Minibinder mutations against a Cellvibrionales zinc-ribbon domain protein

Target sequence: MRNRVPLNKEAYSDESKQSIGWEYLGKEYRDISYTCKKCKNKAIFTAREQKEYFEVQKKYMWTKRTLCSVCWKEIKQIKSELASLEQRYIERKLELKSDRKFLLRWLQLLLEYPKYGKPKNSSKIASIEKALSEATDT

Starting binder: MSEESEELLKKIIKLIKRLLKRAEEDFDEGSPDIREFNKEIRELLEQADEEVIEKVIAVEFEVNPNLDIPKN

Modelled complex:
């Protein structure tokens, strides 16, 4: 009841202010219940979190939260490791294209990532599967 | 609503859905993409009457219920 969080639409990002919906934003945030796409548990995007997210961090107003805090931390780690593996591959391709341990770890993460409701990178997965096939040939 | 307005509305809604897909939580680095979608949508909205604009606003809030529409 007294936990109403005032909404200051003038603090939104410039990109948000270009949305036609920006003019129709209300005066306060309310807690929003949603279902985590990974674990299926109910989660709450609190009014206070929304204010921090849109007004301080300047996230685009139509950005949708789809993961609970636990699963969000997990996918951040996966995304970070995927970026690291890709960079290492770019730098050392001739060495790593036949490194089974490296390719299997990369494949594992590429297959895990879509379980969090994100797009599957089918072309990269196929490329790594082909490299694994070639790495096992004797 | 006229056939011209219906076709315009469909174009705008298609662009909005693509924009919302690009604005995924914490993984969207497409700030230039968002500006380009906003520009294209605004150009189409210049052709829109009030009925089309009202439907566009409704779609934006329906597709992403994180933010409430003000109540009269």
């Amino acid at each position: 009841m007294r936990n109403r969080v005032p909404l200051n639409k003038e603090a939104y990002s410039d990109e948000s202010k270009q949305s036609i919906g920006w003019e129709y934003l209300g005066k306060e945030y309310r807690d929003i219940s949603y279902t985590c796409k990974k674990c299926k548990n109910k989660a709450i995007f609190t009014a206070r979190e929304q204010k921090e997210y849109f007004e301080v961090q300047k996230k685009y107003m139509w950005t949708k939260r789809t993961l609970c805090s636990v699963c969000w931390k997990e996918i951040k780690q996966i995304k970070s490791e995927l970026a690291s593996l890709e960079q290492r591959y770019i730098e050392r391709k001739l060495e790593l294209k036949s490194d089974r341990k490296f390719l299997l770890r990369w494949l594992q993460l590429l297959l895990e990532y879509p379980k969090y409701g994100k797009p599957k990178n089918s072309s990269k997965i196929a490329s790594i599967e082909k490299a694994l096939s070639e790495a096992t040939d004797t | 609503m006229s056939e011209e307005s219906e076709e315009l509305l469909k174009k705008i809604i298609k662009l909005i859905k693509r924009l919302l897909k690009r604005a995924e939580e914490d993984f969207d680095e497409g700030s230039p993409d968002i500006r380009e979608f906003n520009k294209e949508i605004r150009e189409l909205l210049e052709q829109a009457d009030e009925e089309v604009i009202e439907k566009v606003i409704a779609v934006e809030f329906e597709v992403n219920p994180n933010l409430d529409i003000p109540k009269n």

The target is a zinc-ribbon domain containing protein from Cellvibrionales, possibly just one domain of it. The site is mostly loop, centred on target residues S19 to G26 and Y60 to W62. The 72-residue binder meets it with three helices and a C-terminal tail. At the start, binder helix 1 lies against target Y60 and W62, helix 2 makes polar contacts with target E15 and Q18, and helix 3 and the tail cover target I20, Y24 and L25.

All structures and binding effects here are computed predictions, not measurements. Mutations are always in the binder, and each mutant is compared with the parent, the best design up to that point.

1. V63N/N66L is predicted to strengthen binding. In the tail, binder N66 only grazes the target, whereas L66 rests against target Y29 and forms a backbone hydrogen bond with target G26. At the end of helix 3, V63 brushes target K64 and N63 has no steady contact. Elsewhere, binder I16 and F61 reach target I20 and binder N38 bonds to target S19, while binder E60 loses its hydrogen bonds. Leucine against an aromatic ring is a plausible source of the gain, though the mutations are not separated. This mutant becomes the parent.

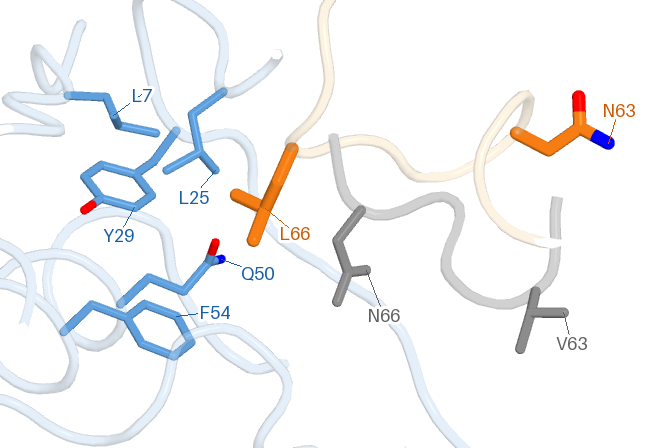
V63N/N66L near target L25, Y29 and F54, with old side chains in gray (laid onto the new pose), new ones in orange and target residues in blue. Only one of the repeated predictions is pictured each time, with dashes for its possible hydrogen bonds; the text counts only contacts that most of the models share.

2. With I34L, predicted binding is reduced. Both side chains touch target Y60 from helix 2. Binder A23 loses that tyrosine, while binder N38 gains it and binder L19 gains target W62. Moving the side-chain branch may shift how the helices sit around these rings. The parent keeps I34.

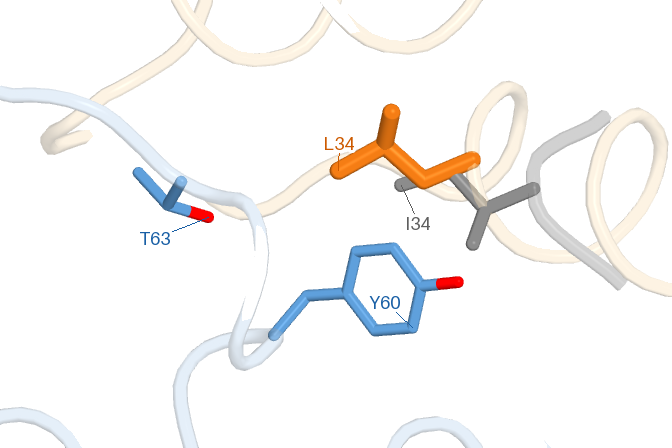
I34L beside target Y60 and T63.

3. A23N/E24D/N38Q/D68N is predicted to bind far more weakly, and its position on the target is uncertain. In the parent, A23 fits against target Y60 and W62, E24 forms a salt bridge with target K37, N38 hydrogen-bonds to target E15, S19 and Y60, and D68 pairs its backbone with target Y24. Crowding at 23 or altered reach at 24 and 38 could each matter. None of the mutations is kept.

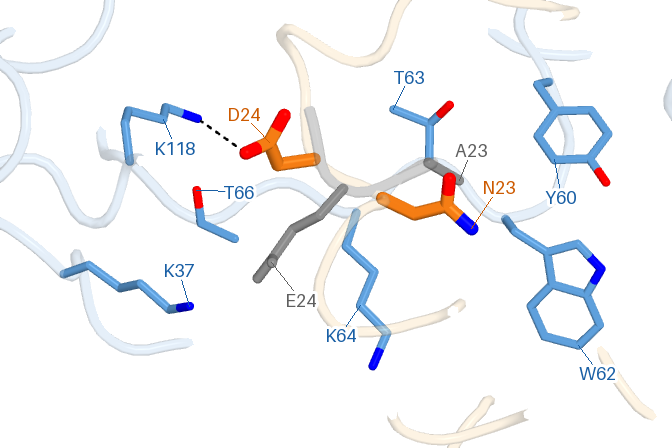
A23N and E24D near target K37, Y60, W62 and T66.

4. For E25Y/E29D/P65S/I69E, computed binding goes down, and no reliable complex emerges. Binder E25 and I69 only skim the target, and E29 has no steady partner. P65 lies against target I32, so serine may cost both a nonpolar contact and some tail rigidity, but its share is unknown. The parent stays.

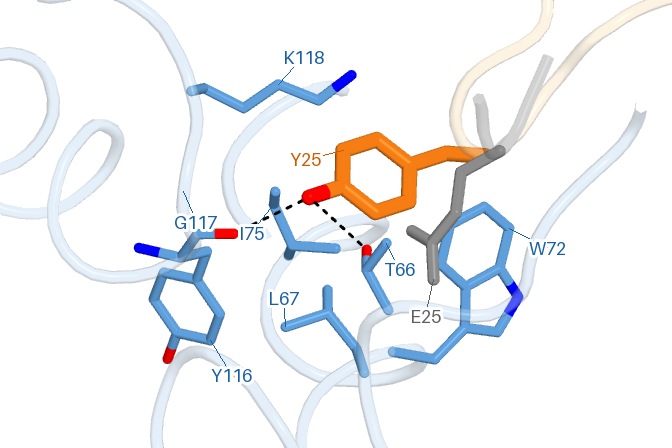
E25Y with target T66, W72, I75 and K118.

5. I16G/R42K is predicted to weaken binding greatly, leaving the pose in doubt. Binder I16 touches target I20, and binder R42 lies along target Q18 and hydrogen-bonds to its backbone. Glycine removes a nonpolar side chain and tends to destabilize helices, while lysine keeps the charge but offers less hydrogen bonding than arginine. Either could contribute, and both are discarded.

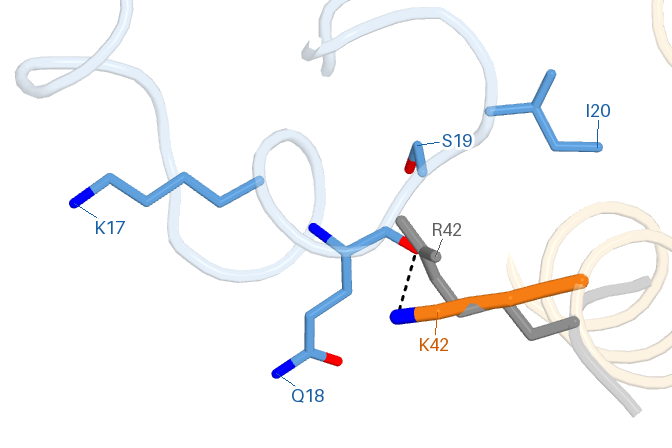
R42K beside target K17, Q18, S19 and I20.

6. F61L/L67M is predicted to bind more weakly. On helix 3, F61 reaches target I20 and W62, but L61 has no lasting contact. In the tail, M67 keeps target Y24 and W62 and trades L25 for G21. The binder I16 contact with target I20 and the binder N38 bond to target S19 also disappear. Poorer cover of I20 may explain the loss in this parent, which is retained.

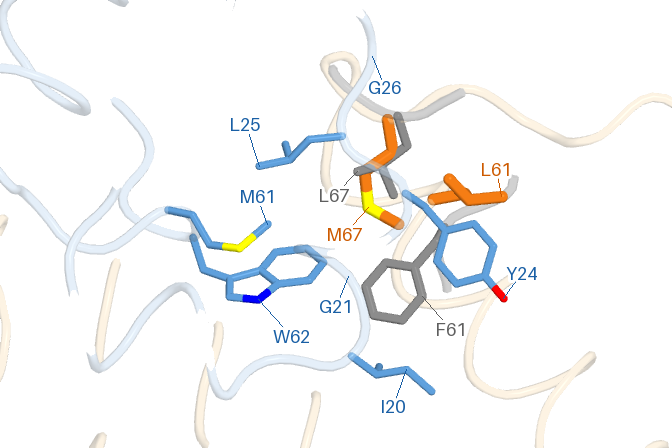
F61L/L67M among target I20, G21, Y24, L25 and W62.

7. Predicted binding is reduced by I69L/P70Y. Tail position 69 skims target Y24 with either side chain. P70 rests against that tyrosine, whereas the larger Y70 finds no steady partner, and binder I16 and F61 both leave target I20. Proline may help hold the tail in place. Neither mutation is carried forward.

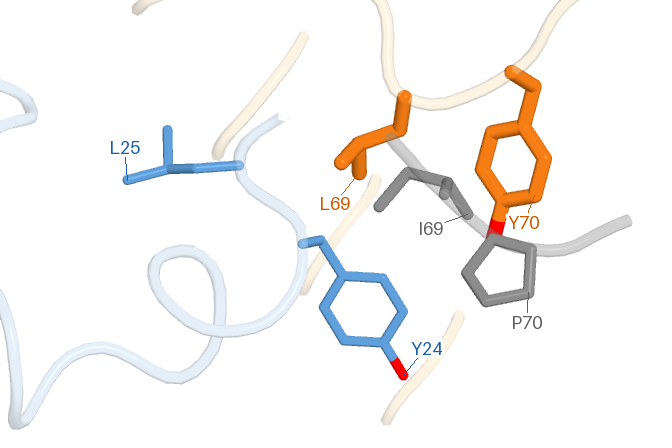
I69L/P70Y next to target Y24 and L25.

8. E25P is predicted to weaken binding. Binder E25 makes only glancing contacts, and P25 adds a backbone hydrogen bond to target K118. However, the neighboring binder E24 loses its salt bridge with target K37 and its contact with target T66. Proline lacks the amide hydrogen that a helix uses, so it probably distorts the end of helix 1. E25 stays.

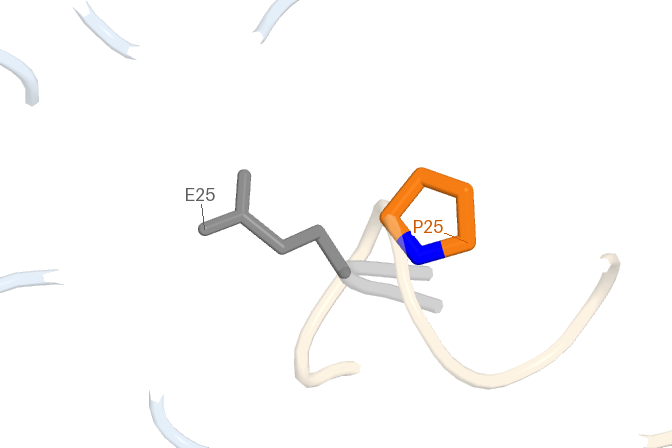
E25P, with the old binder laid onto the new pose and no target residue near enough to draw.

9. With E24Q/L67F, computed binding goes down. Neutral Q24 gives up the salt bridge to target K37 and instead hydrogen-bonds to the backbone of target W62 and K64. F67 keeps the partners of L67 and adds target G21 and M61, but binder N64 comes away from target W62. The lost charge pair or crowding by the ring may outweigh the wider contact. The parent is unchanged.

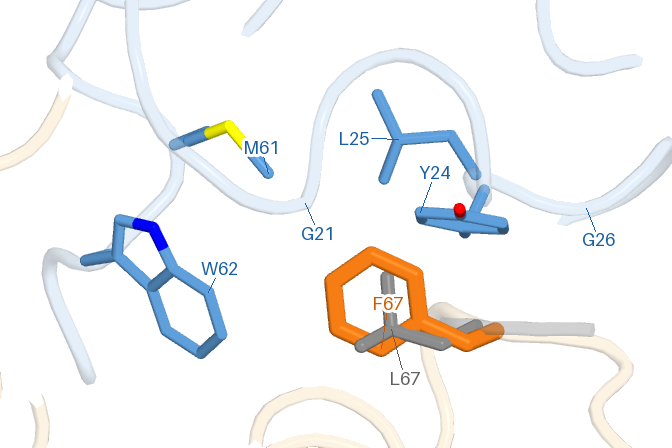
L67F among target G21, Y24, L25, M61 and W62.

10. L20F/E24A/E29K/P70F is predicted to bind more weakly. Binder F20 touches target W62 just as L20 does, and position 29 stays out of contact. A24 loses target K37 and T66, and F70 loses target Y24. These losses echo mutants 9 and 7, which suggests that E24 and P70 are useful, although neither is tested alone. The mutant is dropped.

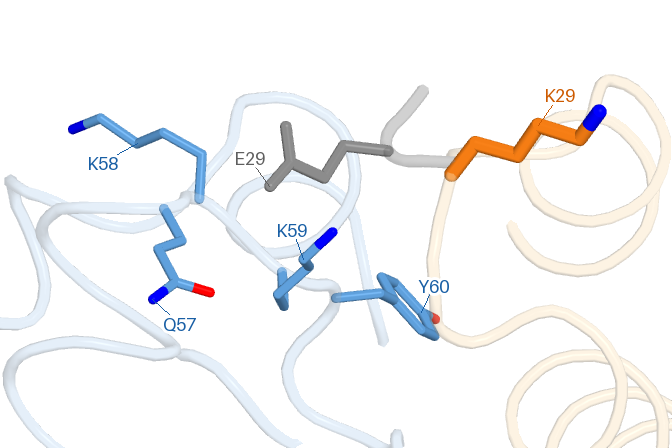
E29K near target Q57, K58, K59 and Y60.

11. L20A is predicted to weaken binding, and the binder can no longer be placed with confidence. L20 extends from helix 1 to target W62. Alanine is probably too short to cover the tryptophan ring, and this single mutation suggests that the position needs more nonpolar bulk than a methyl group. L20 remains in the parent.

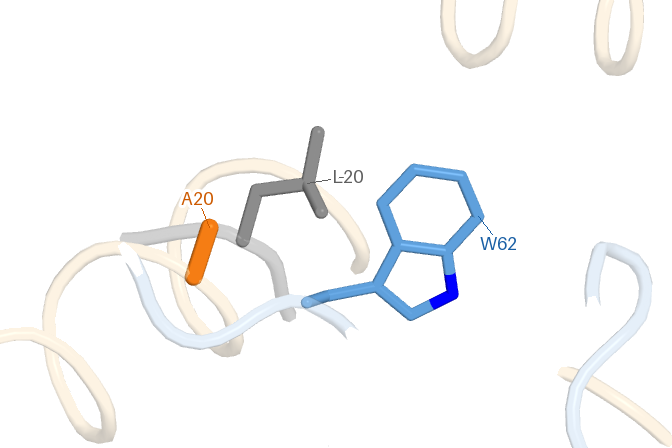
L20A facing target W62.

12. For F61W, predicted binding is reduced. The larger ring contacts target Y24 in place of I20 and W62. Binder I16 also leaves target I20, binder N38 loses its bond to target S19, and binder P65 leaves target I32. Tryptophan may not fit where phenylalanine sits, shifting the surrounding interface. It is not kept.

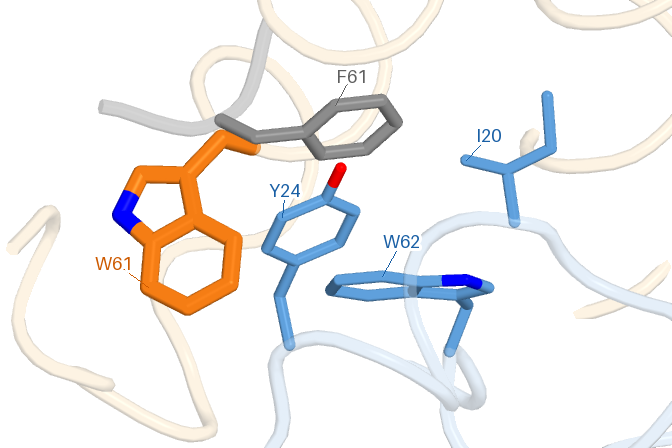
F61W with target I20, Y24 and W62.

13. Computed binding goes down with E29R. In the loop after helix 1, E29 has no steady contact and R29 just reaches target K59, where like charges could repel. Binder I16 and F61 lose target I20, and binder N38 loses target S19. These distant contacts vanish in several unrelated mutants, so they may simply be fragile and explain little here. The parent stands.

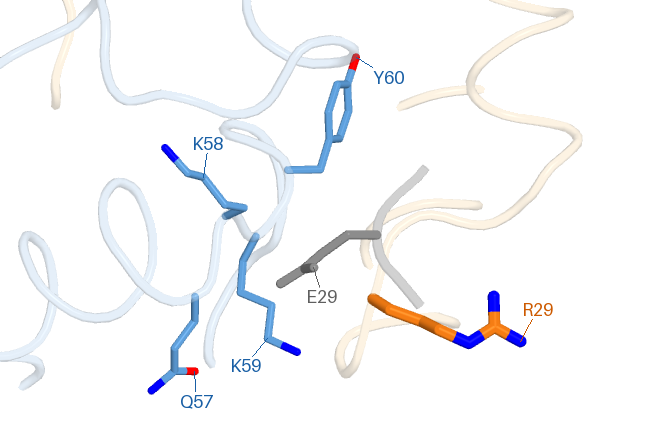
E29R near target K58, K59 and Y60.

14. I69P is predicted to bind more weakly. I69 has only a faint contact with target Y24, and P69 has none that persists. The same fragile contacts with target I20 and S19 go, while binder E60 and N63 gain target W62. A second proline beside P70 may restrict the tail unfavorably, but the contacts give no clear cause. I69 is retained.

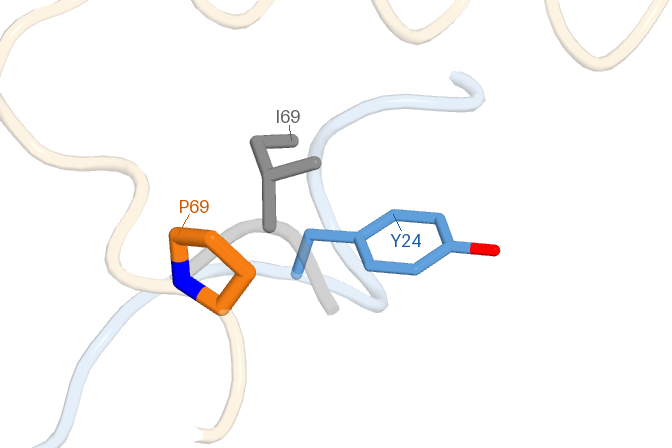
I69P beside target Y24.

15. E60M is predicted to strengthen binding greatly. In the parent, E60 on helix 3 has no steady target contact, whereas M60 nestles among target I20, G21, Y24 and W62. Binder L19 and I41 also close on target I20, and binder N38 bonds to its backbone, while binder F61 gives up target I20 and W62. A flexible, nonpolar side chain likely suits this hydrophobic patch much better than a carboxylate, which is costly to bury. This mutant becomes the parent.

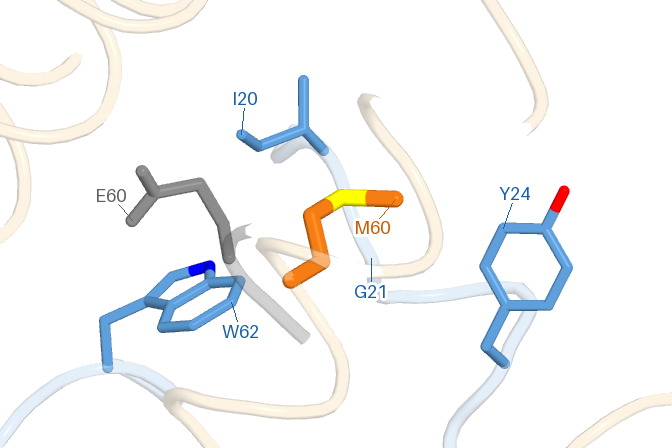
E60M among target I20, G21, Y24 and W62.

16. A23T/M60Y is predicted to bind far more weakly. Binder Y60 keeps target I20 and W62 but loses G21 and Y24. Binder T23 keeps target Y60 but loses W62, and binder N38 and R42 lose hydrogen bonds to the backbone of target I20 and S19. A rigid ring may fit the patch less well than methionine, and threonine may crowd the space that alanine occupies. Their effects cannot be separated, and the E60M parent stays.

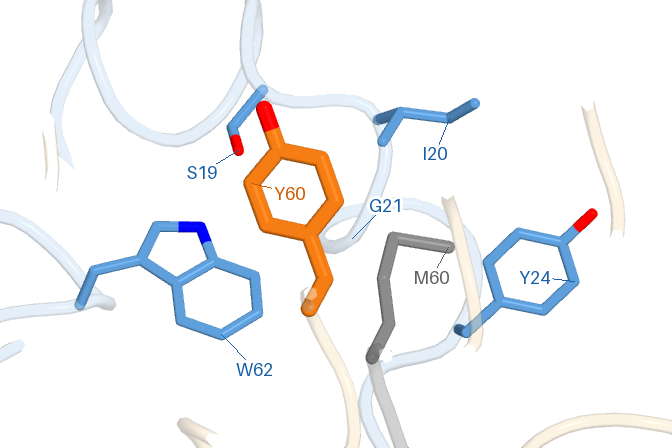
M60Y near target S19, I20, G21, Y24 and W62.

17. With L20V/E29D/F61V/D68E, predicted binding is improved. Binder V20 still touches target W62, and binder L19 joins it there. E68 keeps the backbone hydrogen bond to target Y24 and adds contact with target G26, while binder L67 gains target G21. D29 has no steady contact, and V61 gives up target Y24. A smaller residue at 61 may be tolerable now that M60 covers the patch, unlike in mutant 6. No single mutation can be credited, and all are carried forward.

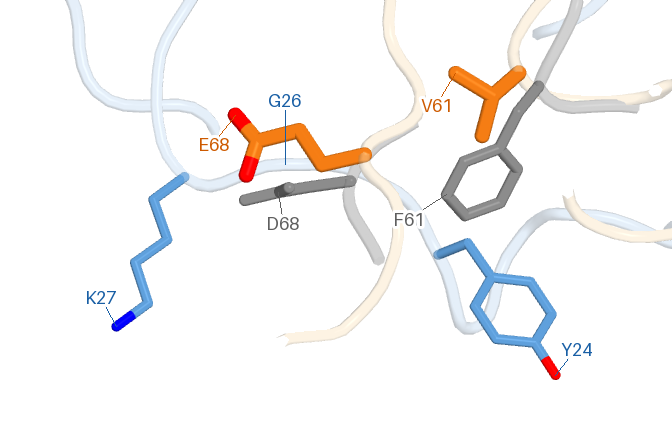
F61V and D68E near target Y24, G26 and K27.

Mutant 17 is the best design overall. It carries L20V/E29D/E60M/F61V/V63N/N66L/D68E, has a confidently modelled interface, and is predicted to bind far more tightly than the starting binder.

Final binder: MSEESEELLKKIIKLIKRLVKRAEEDFDDGSPDIREFNKEIRELLEQADEEVIEKVIAVMVENNPLLEIPKN

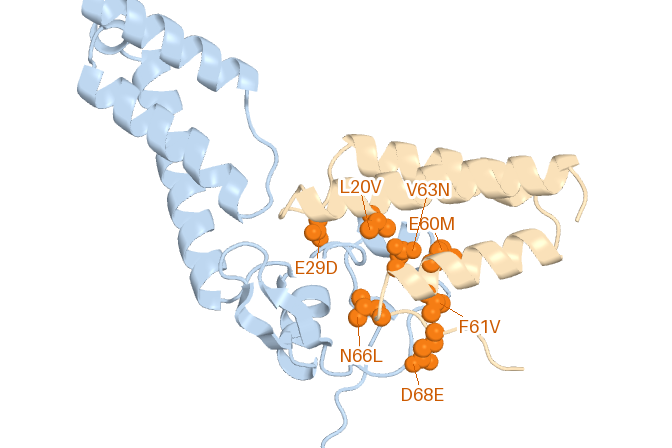
The whole final complex, with the target in pale blue, the binder in pale orange and side chains that differ from the start as orange spheres.

The predictions favor, above all, nonpolar cover of the patch formed by target I20, G21, Y24 and W62. Methionine at binder position 60 provides the clearest gain, supported by I16, L19, I41 and L67. Binder position 20 appears to need a nonpolar side chain larger than alanine against target W62, and valine suffices in the final design. Against target Y60, the favored binder residues are a small A23 and a branched I34. The best tail places P65 on target I32, L66 against target L25, Y29 and F54, and P70 on target Y24, with backbone hydrogen bonds from positions 66 and 68 to target G26 and Y24.

Around this core, the predictions favor keeping an acid at binder position 24 for target K37, R35 for target E15, and N38 and R42 for hydrogen bonds along target Q18 to I20. They disfavor glutamate at binder position 60, proline at 25 or 69, arginine at 29 and, in the parent tested, tryptophan at 61. Mutants with new aromatic rings at 20, 25, 60, 67 or 70 also have lower predicted binding, though always alongside other mutations, so fit seems to matter more here than size.